# Reshaping an antibody surface for a DUF493 domain-containing protein

The target is a DUF493 domain-containing protein from Succinimonas; the sequence shown may be one domain of it.

Target sequence: MIAAAFGEVLNFPCSVKFRFIGENSGELHDNVRKFFTEDLRIVPAEIAPGRISKNGRYLTLNVTVEVSSEDMMNTVYREGARVPLVVHVL

The binder is an antibody Fv, numbered sequentially along each chain.

Starting design: VH: QVQLQQSGAELVRPGTSVKVSCKASGYDFRSLAIQWIKQRPGQGLEWIGVILADYGIVDYNANFKGKATLTADKSSSIVYMQLSSLTSDDSAVYFCARIDLGIKYGFHYWGQGTTLTVSS VL: DVVMTQTPLSLPVSLGDQASISCSSSQSVVDYDGDTQVHWYLQKPGQSPKLLIYKVSNRLSGVPDRFSGSGSGTYFTLKISRVEAEDLGVYFCSQDTRDSITFGGGTKLEIK

A model of the two together, with the target as the first chain:
Amino acid sequence: MIAAAFGEVLNFPCSVKFRFIGENSGELHDNVRKFFTEDLRIVPAEIAPGRISKNGRYLTLNVTVEVSSEDMMNTVYREGARVPLVVHVL
Amino acid sequence: QVQLQQSGAELVRPGTSVKVSCKASGYDFRSLAIQWIKQRPGQGLEWIGVILADYGIVDYNANFKGKATLTADKSSSIVYMQLSSLTSDDSAVYFCARIDLGIKYGFHYWGQGTTLTVSS
Amino acid sequence: DVVMTQTPLSLPVSLGDQASISCSSSQSVVDYDGDTQVHWYLQKPGQSPKLLIYKVSNRLSGVPDRFSGSGSGTYFTLKISRVEAEDLGVYFCSQDTRDSITFGGGTKLEIK
């Protein structure tokens, strides 16, 4: 993550799958969806459950979305981790 | 009040399969993660796996991959565990369990247990 | 895999005694919330386990205050200040993180 785009040239726009790991609750999906639709003003192509943690407490949501710039990608990683119930964005 | 009601005791032959049910009531169906735990006499408690009932998403203890299969019927609020290729080592009490959605730590709610006896 | 080692295996007591049960983990059992995920259960004969204490020291509502949990790192203790007949049974410690769920071998609390 730190050295993202290190030595690489990304061709924007491109489709990216982000993994949002958050607390498993009924609000997690809506919180993540609203981050994209309301804060970033883009509709993801898909938000789908990925993995459930062994203790059942954490859920991964796989968000597929068109990313228009490196700034947008960095914003997702930085601001996505601050979405309520989200603990990591990978 | 949240309640987990399991299916009754099973007496089965080696090499067959069995399906144990766990019906949840008094709960919010969304984000329902049901755990399965095995207890053999003198061997304590062993975690089998978890199912996120709403989506049918599962994870397993490596020791139970290929042995246990977890499924859910969302319309009836029932979760199932199928055990395959049964041997005497599968004879145990099996529990379903879950967290409390408010506290969220530890398993607050347990089914009454289903006794499985595998005899030749 | 995280091994939870529980001692003693059997703990005979007289009613009114203090009881102390130890549990150690083979590694750190911290989850995404930064908290240690060690819990204590009581299983009475013929019953399912019941959660008593979560995250080391947090007593559930309805659990008597004679039960207390403590510990840090990889060593944890459950204490009962004055054992009553209703406290008898098998006690299990457990850890349940995003990566694993394991239980201690159990401690049978029983009358001498």

Every structure and outcome below was computed by structure prediction, and none has been confirmed by experiment.

## Round 1: heavy-chain I57Y/Y105S, light-chain T97N/D99E

This round combined heavy-chain I57Y (CDR-H2) and Y105S (CDR-H3) with light-chain T97N and D99E (both CDR-L3). Predicted binding was sharply reduced, so the starting design remained the baseline. There, heavy-chain I57 lay against the target's P49, G50, R51 and I52, while heavy-chain Y105 covered the target's R57. The variant's placement was too uncertain to read new contacts. One possible reason is that Y57 was too bulky for the space I57 had filled, though any of the four substitutions could have contributed.

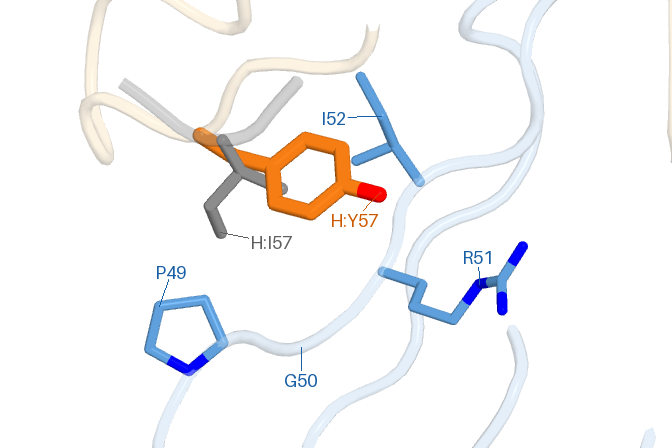
Heavy-chain I57Y, with the old side chain in gray, the new one in orange and the target's P49, G50, R51 and I52 in blue. Here and below, any dashes link polar atoms that lie close in one sampled model; the text counts only contacts that most of the models share.

## Round 2: heavy-chain I57V/D100G/L101E, light-chain I101V

Here heavy-chain I57V was joined by D100G and L101E in CDR-H3 and by light-chain I101V in CDR-L3. Predicted binding was improved, and this design became the baseline. Heavy-chain V57 kept contact with the target's R51 and I52 but gave up P49 and G50. Light-chain V101 still rested on the target's K54 and N55, and heavy-chain positions 100 and 101 had no steady target contact before or after. Heavy-chain K104 lost its salt bridge with the target's E23. The contacts do not clearly explain the gain; the slimmer V57 may simply have fitted more easily.

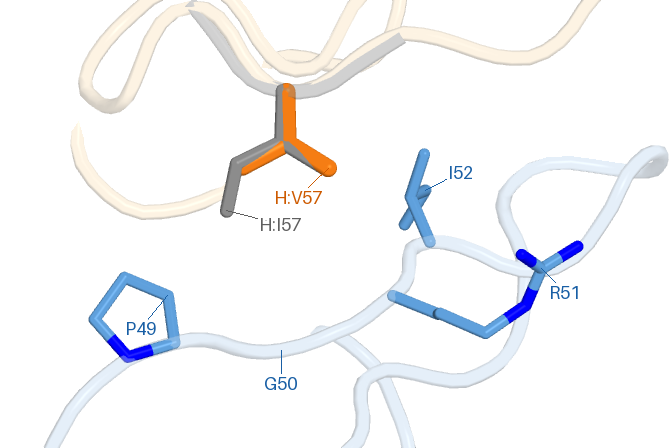
Heavy-chain I57V beside the target's P49, G50, R51 and I52.

## Round 3: heavy-chain G102R/I103E

Both substitutions fell in CDR-H3. Predicted binding was improved again, and the pair was carried forward. Heavy-chain I103 had packed against the target's E23, R57 and Y58, with its backbone hydrogen-bonded to R57; E103 made no steady contact, and neither did R102. Elsewhere, heavy-chain Q35 regained a side-chain hydrogen bond to the backbone of the target's K54, and light-chain K55 no longer sat close to the target's R57. Relief of that like-charge repulsion may have helped, but the contacts leave much of the gain unexplained.

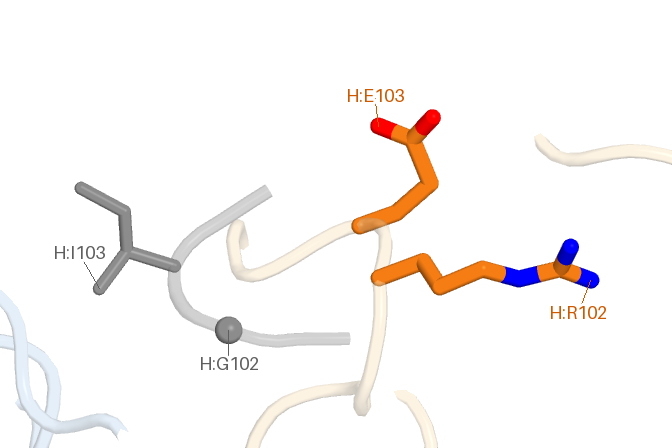
Heavy-chain I103E and G102R, with the old binder laid onto the new pose; no target residue is close enough to be drawn.

## Round 4: heavy-chain S31R/Y105I, light-chain D31G/Y32A

Heavy-chain S31R (CDR-H1) and Y105I were combined with light-chain D31G and Y32A, both in CDR-L1. Predicted binding was sharply reduced, and the baseline stood. In it, heavy-chain S31 touched the target's N24 and S25, light-chain D31 bonded to N55 and R57, and light-chain Y32 packed on I21, Y58, V87 and H88. The variant had no reliable placement. A32 was probably too small to replace the broad tyrosine surface, though the round does not isolate that effect.

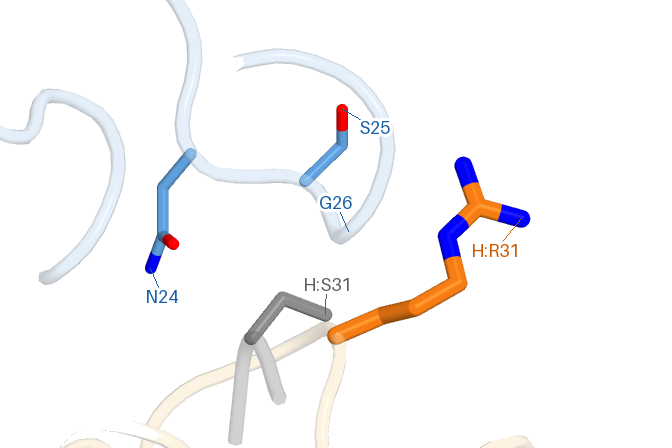
Heavy-chain S31R near the target's N24, S25 and G26.

## Round 5: heavy-chain Q35M/L52Y, light-chain D33E/T97S

This set changed heavy-chain Q35M (CDR-H1) and L52Y (CDR-H2), plus light-chain D33E (CDR-L1) and T97S (CDR-L3). Predicted binding was sharply reduced, leaving the baseline unchanged. Heavy-chain M35 exchanged hydrogen bonds to the backbone of the target's K54 and N55 for packing on N55, while Y52 still covered I52 and L59. Light-chain S97 lost a backbone-to-backbone bond with N55. Light-chain E33 gained a salt bridge with the target's R57 but also came close to E23, where repulsion between like charges may have cost binding.

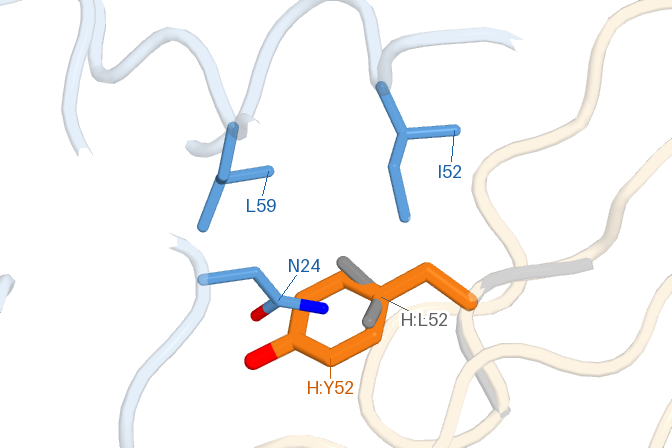
Heavy-chain L52Y near the target's N24, I52 and L59.

## Round 6: heavy-chain S31H/L52Q, light-chain R98Q/D99W

Heavy-chain S31H and L52Q were tried with light-chain R98Q and D99W, both in CDR-L3. Predicted binding was reduced, and the baseline was kept. Heavy-chain H31 retained its backbone bond to the target's N24. Light-chain Q98 likewise kept its backbone pairing with K54, and W99 made only marginal contact. The clearest change was at heavy-chain position 52: Q52 bonded to N24 but no longer packed on L59. Polar glutamine probably suited this greasy patch less well than leucine.

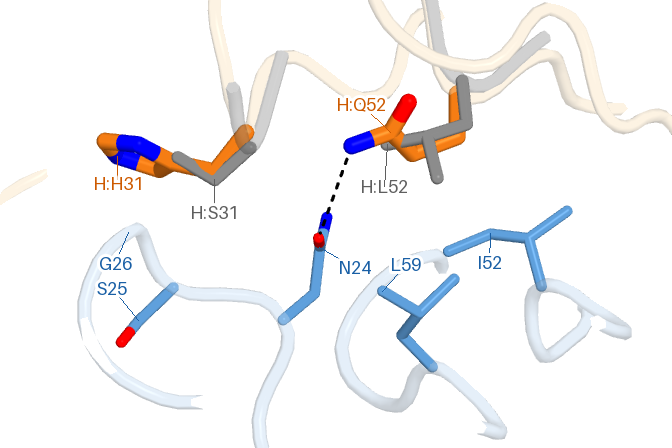
Heavy-chain S31H and L52Q near the target's N24, S25, G26, I52 and L59.

## Round 7: heavy-chain Y55R/Y105I

The two substitutions lay in CDR-H2 and CDR-H3. Predicted binding was reduced, so neither was adopted. Heavy-chain R55 still packed on the target's P49, as Y55 had. I105, by contrast, made only slight contact with R57, which Y105 had covered. A new salt bridge between heavy-chain K104 and the target's E23 did not offset the loss. An aromatic ring may suit the arginine better than isoleucine does, though Y55R could also have contributed.

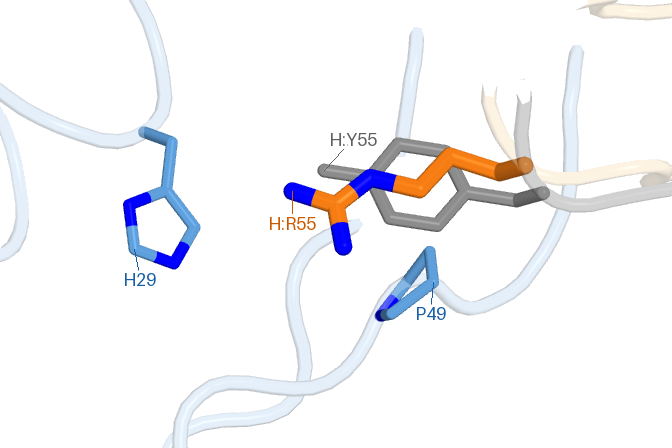
Heavy-chain Y55R near the target's H29 and P49.

## Round 8: light-chain Y32L/D33Y/D96V/S100E

All four substitutions were in the light chain, two in CDR-L1 and two in CDR-L3. Predicted binding was sharply reduced, and the baseline stayed in place. Its light-chain Y32 packed on the target's I21, Y58, V87 and H88, while light-chain D96 held N55 through a backbone hydrogen bond and packing. D33 and S100 were peripheral. No new contacts could be read with confidence. Leucine is greasy but lacks an aromatic ring, which may be what position 32 needed.

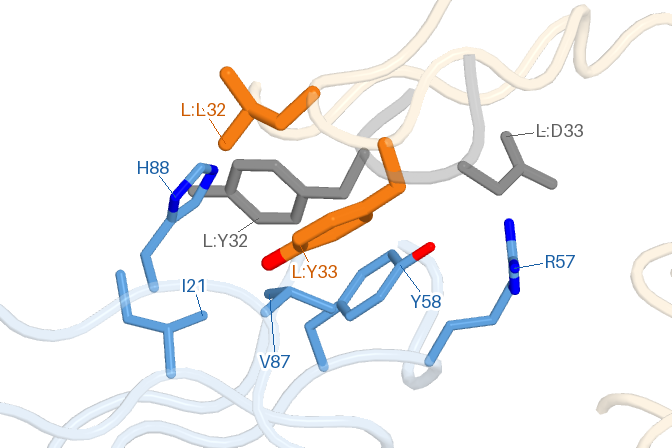
Light-chain Y32L and D33Y, laid onto the earlier design's pose, near the target's I21, R57, Y58, V87 and H88.

## Round 9: heavy-chain Y105R, light-chain D31N/Y32I/D96S

Heavy-chain Y105R was combined with light-chain D31N, Y32I and D96S. Predicted binding was sharply reduced, and the baseline was retained. The variant's pose was again unreliable. In the baseline, heavy-chain Y105 lay on the target's R57, and light-chain D31 formed a salt bridge with the same arginine. Y105R would bring positive charge towards positive charge, a likely penalty, but the other three substitutions also altered contact positions.

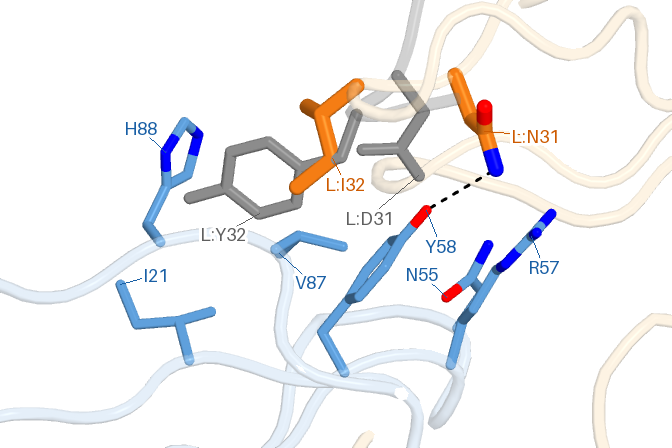
Light-chain Y32I and D31N near the target's I21, N55, R57, Y58, V87 and H88.

## Round 10: heavy-chain D28S/A33M, light-chain Y32M/R98Q

Heavy-chain D28S and A33M, both in CDR-H1, accompanied light-chain Y32M and R98Q. Predicted binding was sharply reduced, and the baseline did not change. Light-chain M32 kept the target's I21, Y58 and V87 but lost H88, while Q98 preserved its backbone pairing with K54. Heavy-chain M33 lost contact with I52, and nearby S31 lost its contacts with N24 and S25. The larger methionine at position 33 may have disturbed this loop.

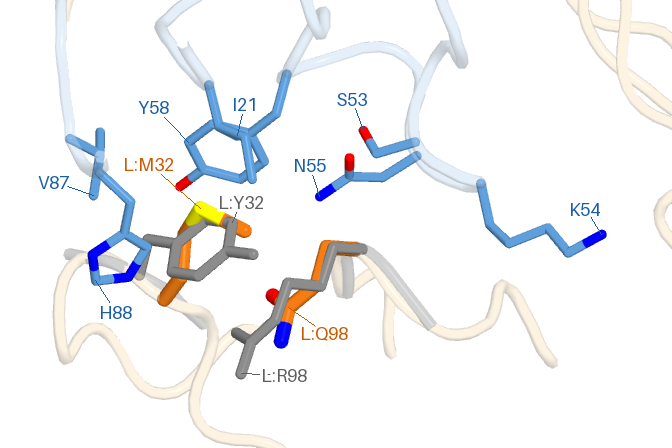
Light-chain Y32M and R98Q near the target's I21, S53, K54, N55, Y58, V87 and H88.

## Round 11: heavy-chain D28G/A33L, light-chain Y32W/D99G

This round joined heavy-chain D28G and A33L with light-chain Y32W and D99G. Predicted binding was sharply reduced, so the baseline persisted. Heavy-chain A33 had packed on the target's I52 and G56; heavy-chain D28 and light-chain D99 had made only marginal contacts. The new arrangement could not be placed confidently. Tryptophan keeps aromatic character at light-chain position 32, but its greater size may not have fitted there.

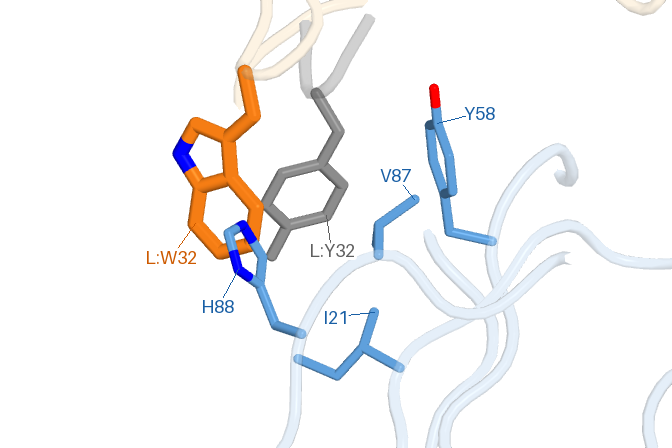
Light-chain Y32W, laid onto the earlier design's pose, near the target's I21, Y58, V87 and H88.

## Round 12: light-chain D31T/Y32F/Q37M/D96G

Three CDR-L1 substitutions, D31T, Y32F and Q37M, were tested with D96G in CDR-L3. Predicted binding was sharply reduced, and the baseline remained. Light-chain T31 lost all steady contact, F32 touched only the target's V87, and M37 lost a hydrogen bond to R57. G96 kept its backbone bond to N55 but not its packing. Phenylalanine retains the ring without tyrosine's hydroxyl, so that polar group may matter, although the round cannot separate it from the other changes.

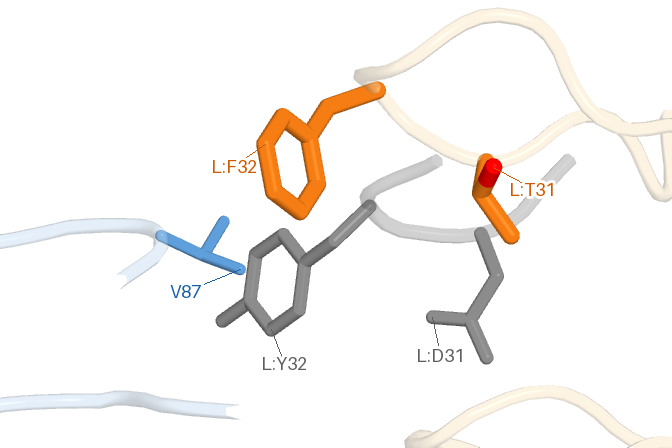
Light-chain Y32F and D31T near the target's V87, with the old binder laid onto the new pose.

## Round 13: heavy-chain D28L/L52R, light-chain D31P/V101F

Heavy-chain D28L and L52R were paired with light-chain D31P and V101F. Predicted binding was sharply reduced, and the baseline was unaffected. In that design, heavy-chain L52 packed on the target's I52 and L59, and light-chain V101 on K54 and N55. The variant's contacts were too uncertain to interpret. A charged arginine was probably a poor replacement for leucine beside two greasy target residues.

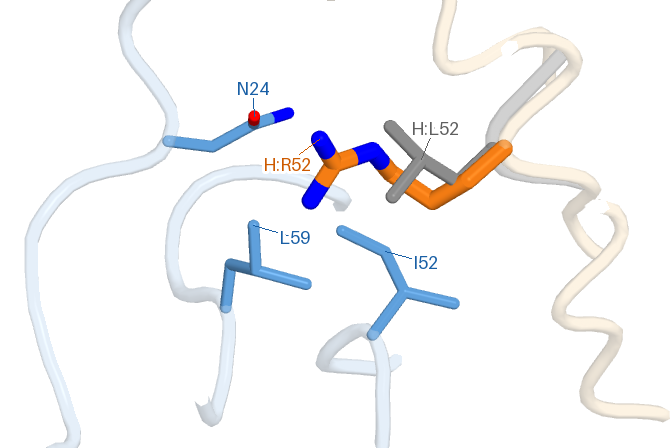
Heavy-chain L52R, laid onto the earlier design's pose, near the target's N24, I52 and L59.

## Round 14: heavy-chain L52E, light-chain D31E/D33N/T97R

Heavy-chain L52E was combined with light-chain D31E, D33N and T97R. Predicted binding was sharply reduced, and the baseline held. Heavy-chain E52 lost the target's L59. Light-chain E31 kept Y58 but lost its bonds to N55 and R57, while R97 still bonded to N55 through its backbone. Glutamate carries the same charge as aspartate but is longer, which may have upset the fit at light-chain position 31.

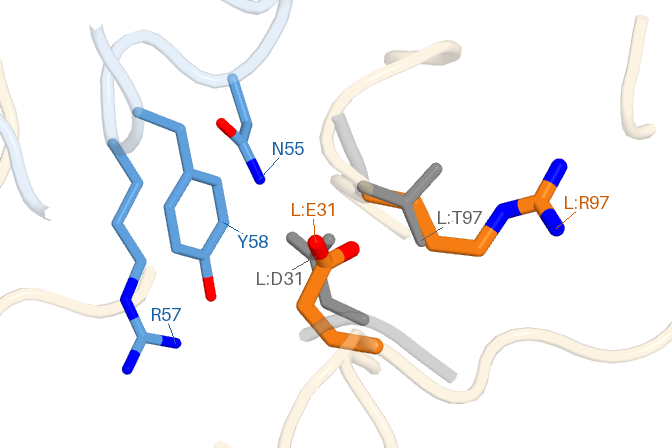
Light-chain D31E and T97R near the target's N55, R57 and Y58.

## Round 15: heavy-chain Q35L/V58T/I99S/K104R

All four substitutions were in the heavy chain, one in each of CDR-H1 and CDR-H2 and two in CDR-H3. Predicted binding was improved, and the set became the new baseline. L35 packed on the target's N55 in place of Q35's hydrogen bonds, while T58 stayed marginal. R104 kept its backbone bond to R57. S99 gained a side-chain hydrogen bond to the backbone of G56, and R102, already present, now reached S25 and formed a salt bridge with E27. That pairing of opposite charges may have contributed to the gain.

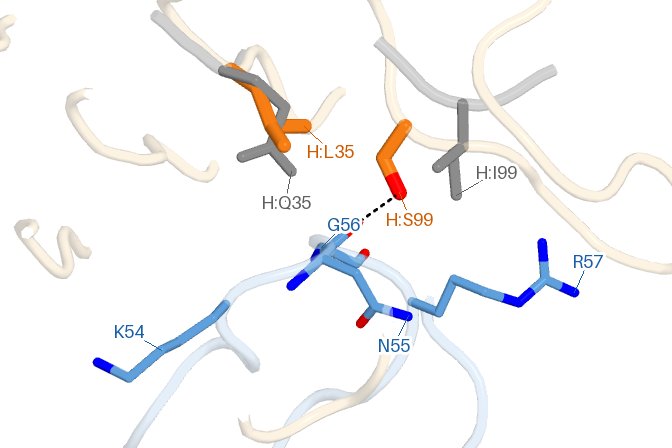
Heavy-chain I99S and Q35L near the target's K54, N55, G56 and R57.

## The final design

The design from the last round was the best overall, with predicted binding far stronger than that of the start.

Final design: VH: QVQLQQSGAELVRPGTSVKVSCKASGYDFRSLAILWIKQRPGQGLEWIGVILADYGVTDYNANFKGKATLTADKSSSIVYMQLSSLTSDDSAVYFCARSGERERYGFHYWGQGTTLTVSS VL: DVVMTQTPLSLPVSLGDQASISCSSSQSVVDYDGDTQVHWYLQKPGQSPKLLIYKVSNRLSGVPDRFSGSGSGTYFTLKISRVEAEDLGVYFCSQDTRDSVTFGGGTKLEIK

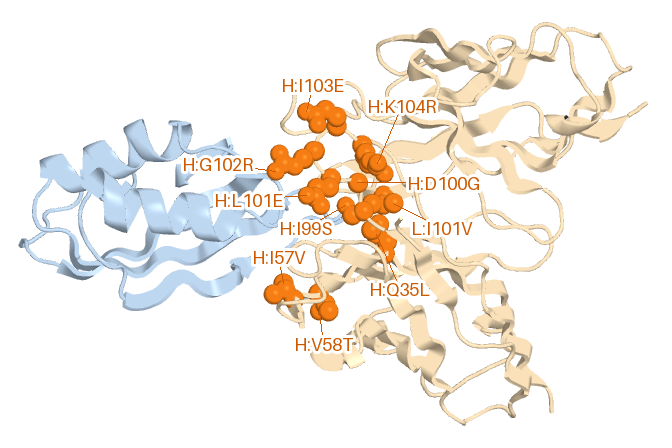
The whole final complex, with the target in pale blue, the binder in pale orange and the side chains that differ from the start as orange spheres.

## What this target wants from a binder

The predictions favor tyrosine at light-chain position 32, against the target's I21, Y58, V87 and H88. Six replacements, including phenylalanine and tryptophan, all appeared in weakened designs, though never alone. Aspartate is likewise favored at light-chain position 31, near N55 and Y58.

On the heavy chain, leucine at position 52 suits I52 and L59; polar, charged and tyrosine replacements all accompanied losses. Tyrosine at position 105 is the favored cover for R57, and small alanine is preferred at position 33. Position 57 favors compact valine, while position 35 accepted leucine in an improved set but methionine only in a weakened one.

CDR-H3 tolerated polar change well: S99 met G56, and R102 met E27. Backbone bonds from light-chain positions 97 and 98 to N55 and K54 also deserve protection. The predictions advise against extra bulk at heavy-chain positions 33 and 57, and positive charge facing R57. Because most substitutions were tested together, these are preferences to test singly, not settled rules.